A protein surface that mixes acidic side chains with exposed hydrophobic patches poses two problems at once. A binder must cover the nonpolar groups, and it must compensate the charged ones for any water it displaces. The target here, a beta-lactamase-inhibitor-like PepSY-like domain-containing protein from Methylobacter, presents such a surface to a nanobody of 122 residues.

Target sequence: MRKYFLNLIFAIWAISSISVNAELLTKESIPEKIMTEIYKRHPDALKIKAEQKKHFGQELYAIYIKEGENNLIEFYRPTGHFFVSGEKIEGFKMLPPEVEDNLKTAFTTYEIKEAILIPNPNGSGEEYDLSVDSSGNTYSVSVSGKGNIIKKVRY

Starting nanobody: EVQLQASGGGLVQAGGSLRLSCAASGSSSNFYKRAWYRQSPGKERELVAKSVLGVITYADSVKGRFTISNDAAKNTVDLQMNSLKPEDTAVYYCNARAAGRHGDGYIIISVWGQGTQVTVSS

Predicted structure:
């Protein structure tokens, strides 16, 4: 099995405080059932990248899909079943203003490197996943639709 | 099922104005993204204006002339087009994005309206 796919862009996420490393996936290591669903919904996808991460209390395949101008993410369970999707948002002004205040409280210094919107159809409360650099460390920060930090995990 | 209905196209002289409207019908949805695209003959469809979580972006070619507005209560997104030029001649399409239930999770749904023709004569 090939361990790498040279044109992958890697996002490294700490899954647990007990030292779980972010997993880098090649296309061959993604279950065929997942790839079938991806191409069915996104026949014109330009780039597909993947990683395994613990999120929403479970192990998930995170599939990053570039489609035109859009940077989409689909999460799949290990069984190959679809779970939820999200979109990388441009410009961190789209985040609830409370996020900045809460990050200042949680970190001495910080820089938001990436923000992912996970829309919730039951209301106006969207969930955000942030990649945050602080003092030489990278953190995965889960944020509620109101801007409250739900979970902070160092890589 | 959500459907988008675009209206307001027509023929106008250069320098004139038009207002396009895109109404949503069907089940109620919280759209996190509303957008207008256009396609001129022989060209690819291009973004004109978008509102994502209330943050508005315009294509450079329309900045200062076009204004997008969003009325969540009416489920409409409008495009006010001022100082129209012959180069603005195109079919204009509205687009919206929301999350819908899929299995026991949520999937992003992209909905398109039918096009409305805008023709700007010199």
């Amino acid at each position: 099995m090939r361990k790498y796919f040279l044109n992958l862009i890697f996002a490294i996420w700490a899954i647990s405080s007990i030292s779980v490393n972010a997993e880098l996936l090649t296309k061959e290591s993604i279950p065929e059932k997942i790839m079938t669903e991806i191409y069915k919904r996104h026949p014109d996808a330009l780039k597909i990248k993947a990683e395994q991460k613990k999120h929403f209390g479970q192990e998930l395949y995170a599939i990053y899909i570039k489609e035109g101008e859009n940077n989409l993410i689909e999460f799949y369970r290990p069984t190959g079943h679809f779970f939820v999707s999200g979109e990388k948002i441009e410009g961190f002004k789209m985040l609830p203003p409370e996020v900045e205040d809460n990050l200042k409280t949680a970190f001495t210094t910080y820089e938001i490197k990436e923000a992912i919107l996970i829309p919730n159809p039951n209301g106006s409360g969207e969930e955000y996943d942030l990649s945050v650099d602080s003092s030489g460390n990278t953190y995965s920060v889960s944020v509620s639709g109101k801007g409250n930090i739900i979970k902070k995990v160092r890589y | 099922e959500v459907q988008l209905q675009a209206s307001g196209g027509g023929l106008v002289q250069a320098g004139g104005s038009l207002r396009l409207s895109c109404a949503a019908s069907g089940s109620s949805s919280n759209f996190y993204k509303r957008a207008w695209y256009r396609q001129s003959p022989g060209k690819e469809r291009e973004l004109v204006a978008k509102s994502v979580l209330g943050v508005i972006t315009y294509a450079d070619s329309v900045k200062g002339r076009f204004t997008i507005s969003n009325d969540a209560a009416k489920n409409t997104v409008d495009l006010q087009m001022n100082s129209l030029k012959p180069e603005d001649t195109a079919v204009y399409y509205c687009n919206a994005r929301a999350a819908g239930r899929h299995g026991d999770g949520y999937i992003i749904i992209s909905v398109w309206g039918q096009g409305t023709q805008v023709t700007v004569s010199s």

All structures are predicted, and the binding outcomes are computed from them rather than measured. Numbering runs sequentially along each chain, with no antibody scheme. CDR1, CDR2 and CDR3 are the nanobody's binding loops, and each trial alters the best design so far, called the parent.

## Trial 1: Position 32

Replacing tyrosine 32 with isoleucine is predicted to reduce affinity greatly compared with the parent, which is retained. In CDR1, Tyr32 hydrogen-bonds to target Glu87 and rests against target Leu117 and Pro119. Isoleucine has neither the hydroxyl nor the broad ring, so it probably fails at both tasks. This is an inference, since the variant cannot be placed reliably on the target.

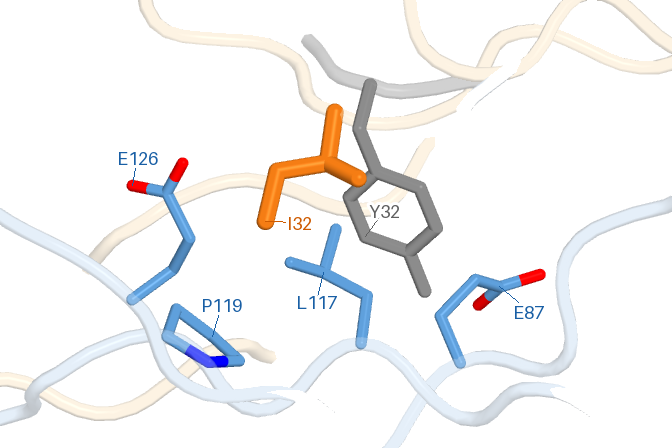
Tyrosine 32 to isoleucine, with the old side chain in gray, the new one in orange, and target Glu87, Leu117, Pro119 and Glu126 in blue. The close-ups each come from a single predicted structure, whose polar contacts are dashed; the discussion ignores those that don't recur across predictions.

## Trial 2: Position 101

Arginine 101 to tyrosine gives a binder expected to be tighter than the parent. In CDR3, Arg101 only grazes target Asn122, whereas Tyr101 hydrogen-bonds to it and lies against target Pro121. Aromatic rings pair well with proline, which may outweigh the loss of a salt bridge from binder Lys50 to target Glu90 and a hydrogen bond from binder Tyr106 to target Asn122. The replacement is carried forward.

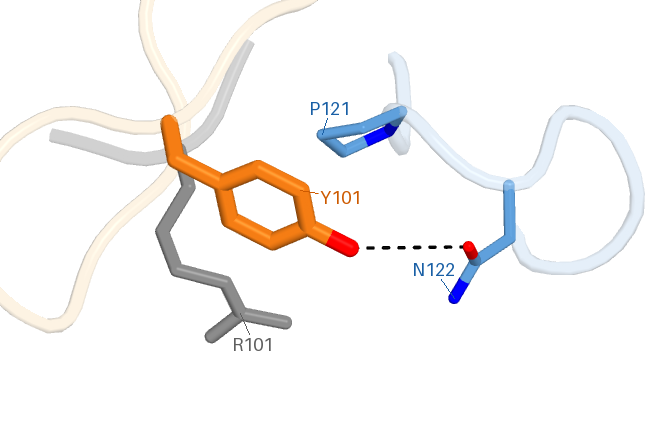
Arginine 101 to tyrosine, beside target Pro121 and Asn122.

## Trial 3: Position 53

Against the parent, leucine 53 to phenylalanine loses heavily on predicted binding. Leu53, in CDR2, touches target Met94 and Leu117. The ring keeps the Leu117 contact but exchanges Met94 for target Glu126. Giving up a nonpolar partner may be costly with the CDR2 neighbors present in this parent, which remains unchanged.

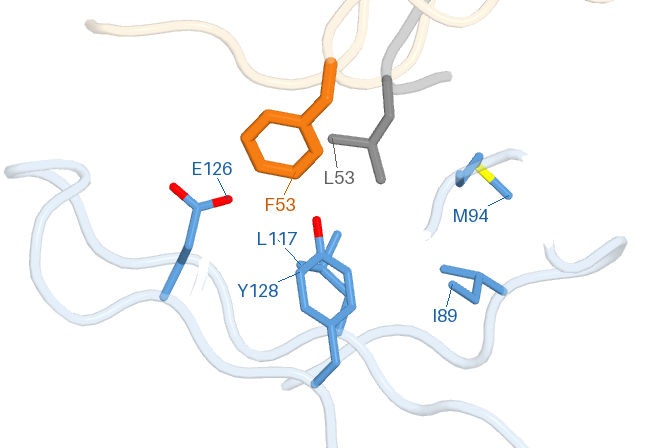
Leucine 53 to phenylalanine, among target Ile89, Met94, Leu117, Glu126 and Tyr128.

## Trial 4: Position 108

In the isoleucine 108 to aspartate variant, modelled recognition of the target is far poorer than in the parent. Ile108 of CDR3 makes a backbone hydrogen bond to target Ser85 and covers target Ser85, Gly86, Glu87 and Pro119. No dependable complex emerges for the variant. Aspartate presumably removes nonpolar packing while bringing a negative charge close to Glu87, and the isoleucine stays.

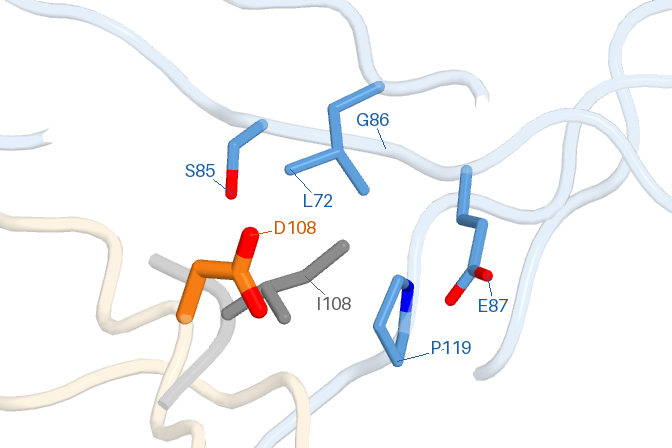
Isoleucine 108 to aspartate, laid onto the parent's pose, with target Leu72, Ser85, Gly86, Glu87 and Pro119.

## Trial 5: Position 100

Predicted binding after changing glycine 100 to tyrosine is about the same as the parent's. Either residue at this CDR3 position merely brushes target Pro121, so the ring finds little to do. Elsewhere, binder Tyr106 gains a backbone hydrogen bond with target Phe83, while binder Ile108 loses contact with target Glu87. The replacement is not kept.

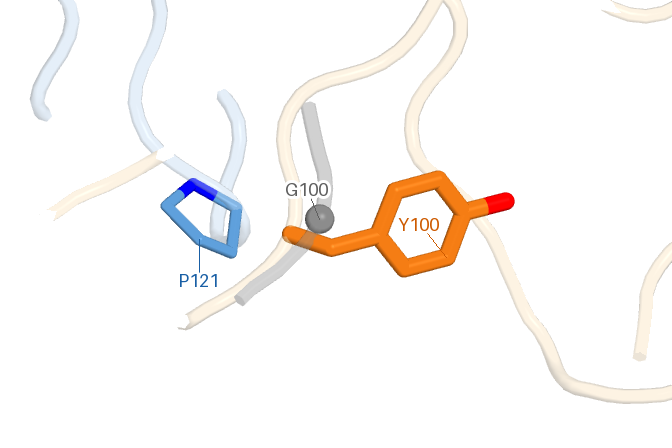
Glycine 100 to tyrosine, near target Pro121.

## Trial 6: Position 97

Arginine 97 to aspartate, compared with the parent, is predicted to weaken affinity severely. Arg97 of CDR3 forms a salt bridge with target Glu67 and touches target Asn70 and Leu72. Reversing the charge plausibly turns attraction into repulsion, although the variant's placement is too uncertain to show this. The parent stands.

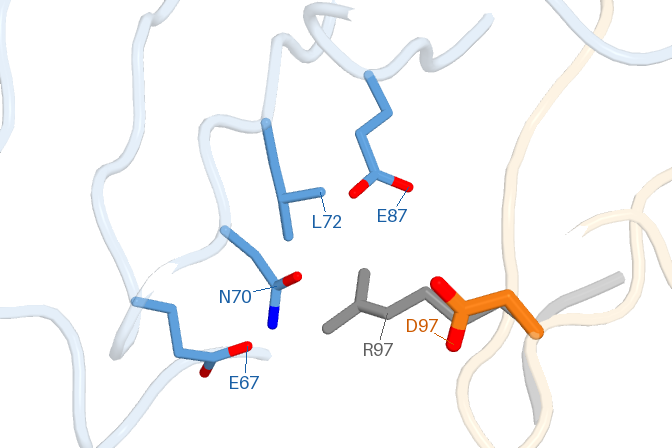
Arginine 97 to aspartate, superimposed on the parent's pose, with target Glu67, Asn70, Leu72 and Glu87.

## Trial 7: Positions 53, 55 and 57

Leucine 53 to phenylalanine, valine 55 to arginine and threonine 57 to aspartate together give a binder computed to be tighter than the parent. All three lie in CDR2. Phe53 again trades target Met94 for Glu126. Where Val55 touches target Lys93 and Met94, Arg55 extends along target Met94, Leu95 and Pro96, hydrogen-bonding to the Met94 backbone and to target Tyr128. Thr57 has no lasting contact, but Asp57 lies against target Lys93 and Met94 and forms a salt bridge with the lysine.

The phenylalanine that fares badly alone is thus tolerated in company, perhaps because its new neighbors cover Met94. No single replacement can claim the gain, and all three are carried forward.

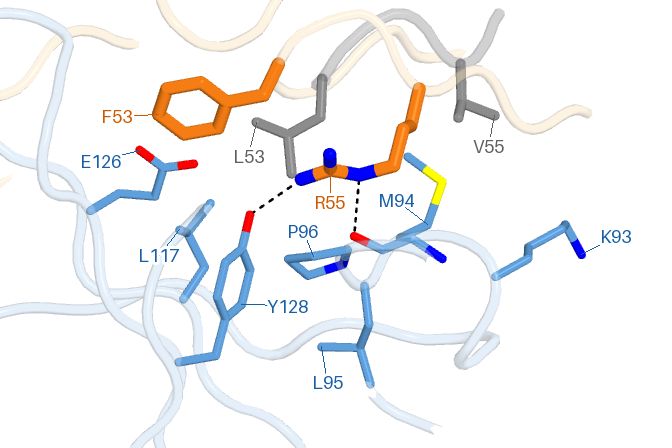
Valine 55 to arginine and leucine 53 to phenylalanine, with target Lys93, Met94, Leu95, Pro96, Leu117, Glu126 and Tyr128.

## Trial 8: Position 99

Against the parent, alanine 99 to histidine is predicted to lose on binding by a wide margin. Ala99 of CDR3 nestles against target Pro119, Asn120 and Pro121. The variant yields no trustworthy arrangement, so crowding is only the likely explanation: a space that suits a methyl group may not admit an imidazole ring. Alanine is retained.

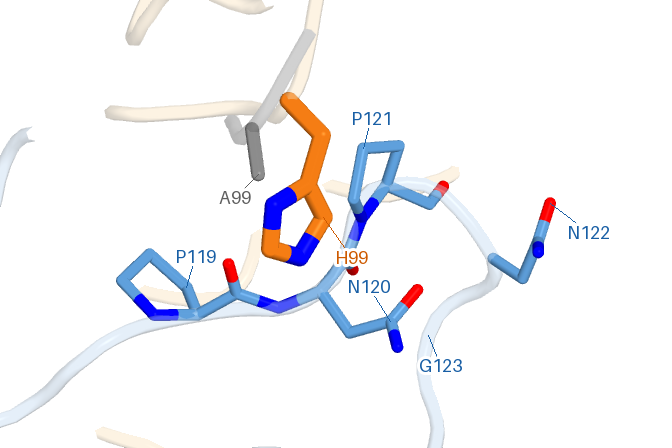
Alanine 99 to histidine, laid onto the parent's pose, beside target Pro119 through Gly123.

## Trial 9: Position 106

In the tyrosine 106 to asparagine variant, predicted recognition of the target improves on the parent's. Both residues, in CDR3, pair backbone to backbone with target Ser85, hydrogen-bond to target Asn120 and touch target Pro121. Asn106 adds a hydrogen bond to the backbone of target Pro119, suggesting that a short amide fits this loop better than a long ring. Binder Asn30 also gains contact with target Asn122, and binder Phe53 with target Pro119 and Gly125. This variant becomes the parent.

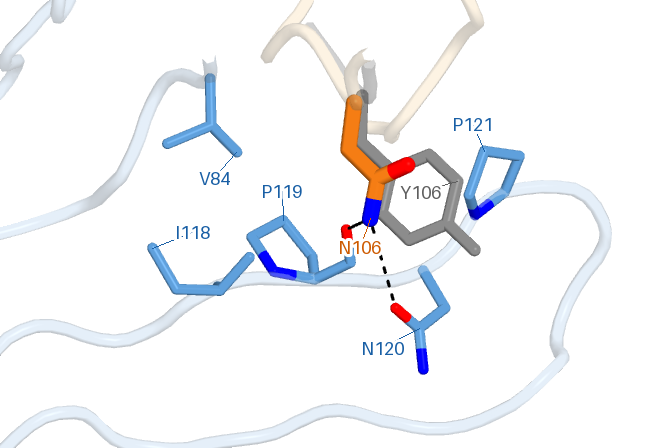
Tyrosine 106 to asparagine, with target Val84, Ile118, Pro119, Asn120 and Pro121.

## Trial 10: Position 33

Binding after changing lysine 33 to asparagine is computed to be essentially unchanged. Lys33 of CDR1 forms salt bridges with target Glu69 and Glu87, whereas Asn33 offers a hydrogen bond to Glu87. Among other rearrangements, binder Arg97 loses its salt bridge with target Glu67. The contacts do not explain why these losses cost so little. The parent keeps its lysine.

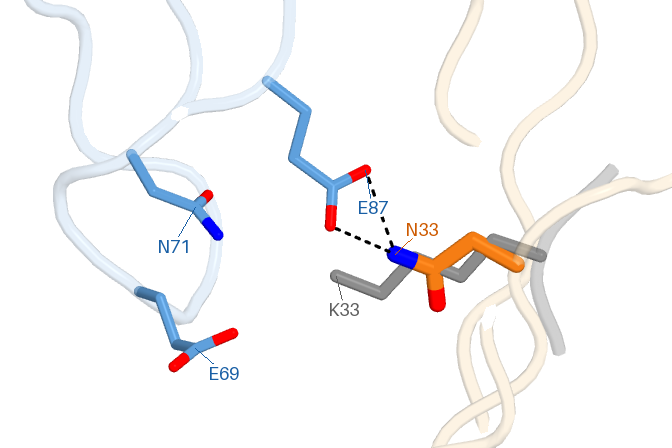
Lysine 33 to asparagine, near target Glu69, Asn71 and Glu87.

## Trial 11: Positions 32, 53 and 55

Tyrosine 32 to tryptophan, phenylalanine 53 to valine and arginine 55 to lysine are together predicted to lower affinity far below the parent's. Trp32 preserves the tyrosine's contacts and adds target Glu126. Val53, however, leaves the patch around target Leu117 for target Pro96. Lys55 touches only target Met94, without the arginine's hydrogen bonds or the salt bridge it makes with target Glu126 in this parent. The whole binder shifts as well. The CDR2 losses are a plausible cause, but the effects cannot be separated, and none of the replacements is kept.

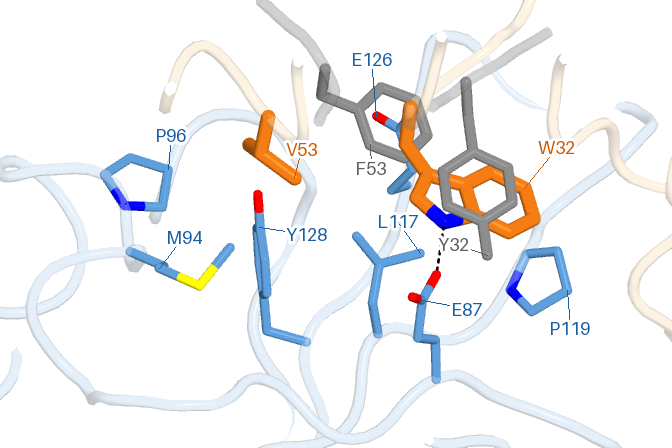
Phenylalanine 53 to valine and tyrosine 32 to tryptophan, with target Glu87, Met94, Pro96, Leu117, Pro119, Glu126 and Tyr128.

## Trial 12: Position 30

Asparagine 30 to histidine gives a binder expected to be on par with the parent. This CDR1 position keeps its contact with target Asn122 and now reaches target Gly123, while binder His102 loses a hydrogen bond to target Glu37. These small changes may offset each other, and the parent is retained.

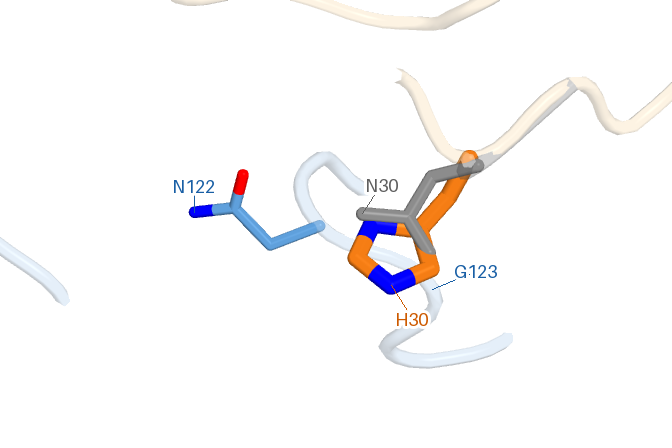
Asparagine 30 to histidine, with the parent laid onto the new pose, beside target Asn122 and Gly123.

## Trial 13: Position 97

Against the parent, arginine 97 to valine loses on modelled binding. In this parent, Arg97 forms salt bridges with target Glu67 and Glu87 and a hydrogen bond with target Asn71. Valine scarcely reaches target Asn70, and binder Lys33 loses its salt bridge with target Glu69. Some new contacts appear elsewhere, but they apparently do not replace these charge pairs. Arginine stays.

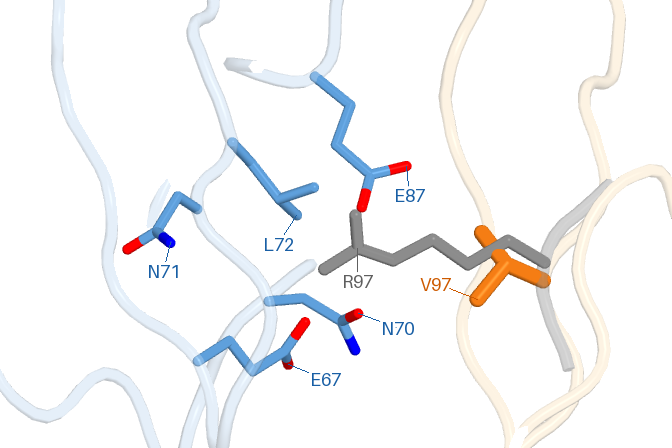
Arginine 97 to valine, with target Glu67, Asn70, Asn71, Leu72 and Glu87.

## Trial 14: Positions 55, 97 and 110

In the variant combining arginine 55 to valine, arginine 97 to serine and serine 110 to lysine, predicted recognition is poorer than in the parent. Val55 retains only a contact with target Met94, and Ser97 has no consistent partner. In CDR3, Ser110 hydrogen-bonds to target Glu67, which Lys110 only skims despite its opposite charge. Binder Asp57 and Trp112 also lose packing. The new lysine appears not to make up for the arginines, though each replacement's share is unknown. All three are discarded.

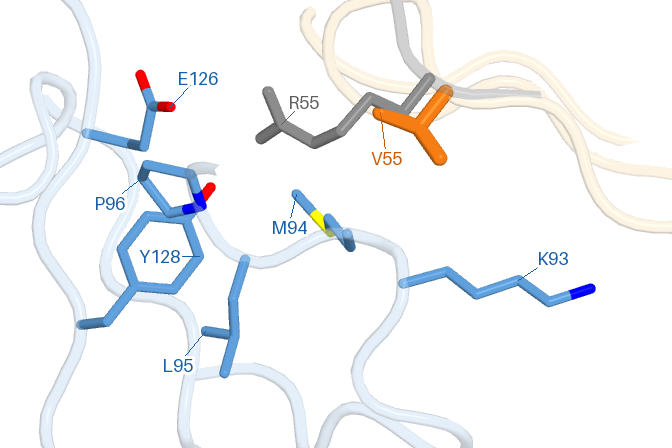
Arginine 55 to valine, with target Lys93, Met94, Leu95, Pro96, Glu126 and Tyr128.

## Trial 15: Position 97

Binding after changing arginine 97 to lysine is predicted to fall below the parent's. Lys97 keeps the salt bridge with target Glu87 and hydrogen-bonds to target Asn70, but no longer engages target Glu67 or Asn71. Binder Lys33 again loses its bridge to target Glu69. Positive charge alone seems insufficient, probably because arginine's broad guanidinium group can span partners that a single ammonium group cannot. The parent stands.

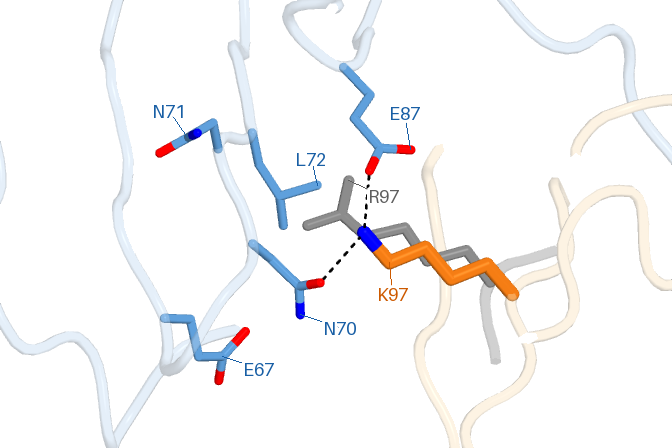
Arginine 97 to lysine, with target Glu67, Asn70, Asn71, Leu72 and Glu87.

## Trial 16: Position 53

Phenylalanine 53 to leucine, compared with the parent, is predicted to preserve affinity. Leu53 still touches target Leu117 and Glu126 but gives up target Pro119 and Gly125. Binder Arg55 also loses its hydrogen bond to target Met94 and its salt bridge with target Glu126, at little apparent cost. The ring therefore seems dispensable here, which suggests that the gain in trial 7 owes more to the replacements at 55 and 57. The parent keeps phenylalanine.

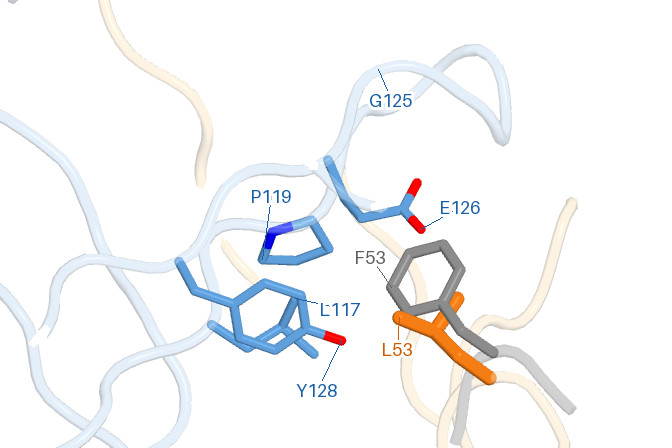
Phenylalanine 53 to leucine, with target Leu117, Pro119, Gly125, Glu126 and Tyr128.

## The resulting design

The best design is the one from trial 9, predicted to bind far better than the starting nanobody. It carries leucine 53 to phenylalanine, valine 55 to arginine, threonine 57 to aspartate, arginine 101 to tyrosine and tyrosine 106 to asparagine.

Final sequence: EVQLQASGGGLVQAGGSLRLSCAASGSSSNFYKRAWYRQSPGKERELVAKSVFGRIDYADSVKGRFTISNDAAKNTVDLQMNSLKPEDTAVYYCNARAAGYHGDGNIIISVWGQGTQVTVSS

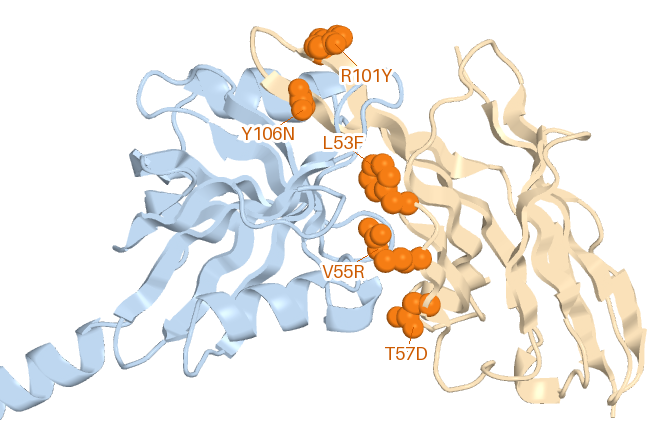
The final complex, with the target in pale blue, the binder in pale orange and the side chains that differ from the start as orange spheres.

At the target's acidic patch, the predictions favor arginine at binder position 97, reaching both target Glu67 and Glu87. Around target Pro119, they favor Tyr32, which combines packing with a hydrogen bond, the nonpolar Ile108 and the small Ala99. The target loop continuing to Asn122 is better served by a tyrosine ring at binder position 101 and a short amide at 106. In CDR2, they favor Arg55 and Asp57 as a pair, covering target Met94 while meeting target Tyr128 and Lys93. With that pair present, either leucine or phenylalanine serves at 53. Binder positions 30, 33 and 100 each tolerate the one alternative tried.

The predictions disfavor aspartate at 97 or 108, near the target's glutamates, as well as valine or even lysine at 97. They also weigh against isoleucine at 32, a side chain as bulky as histidine at 99, and phenylalanine at 53 without the accompanying replacements at 55 and 57.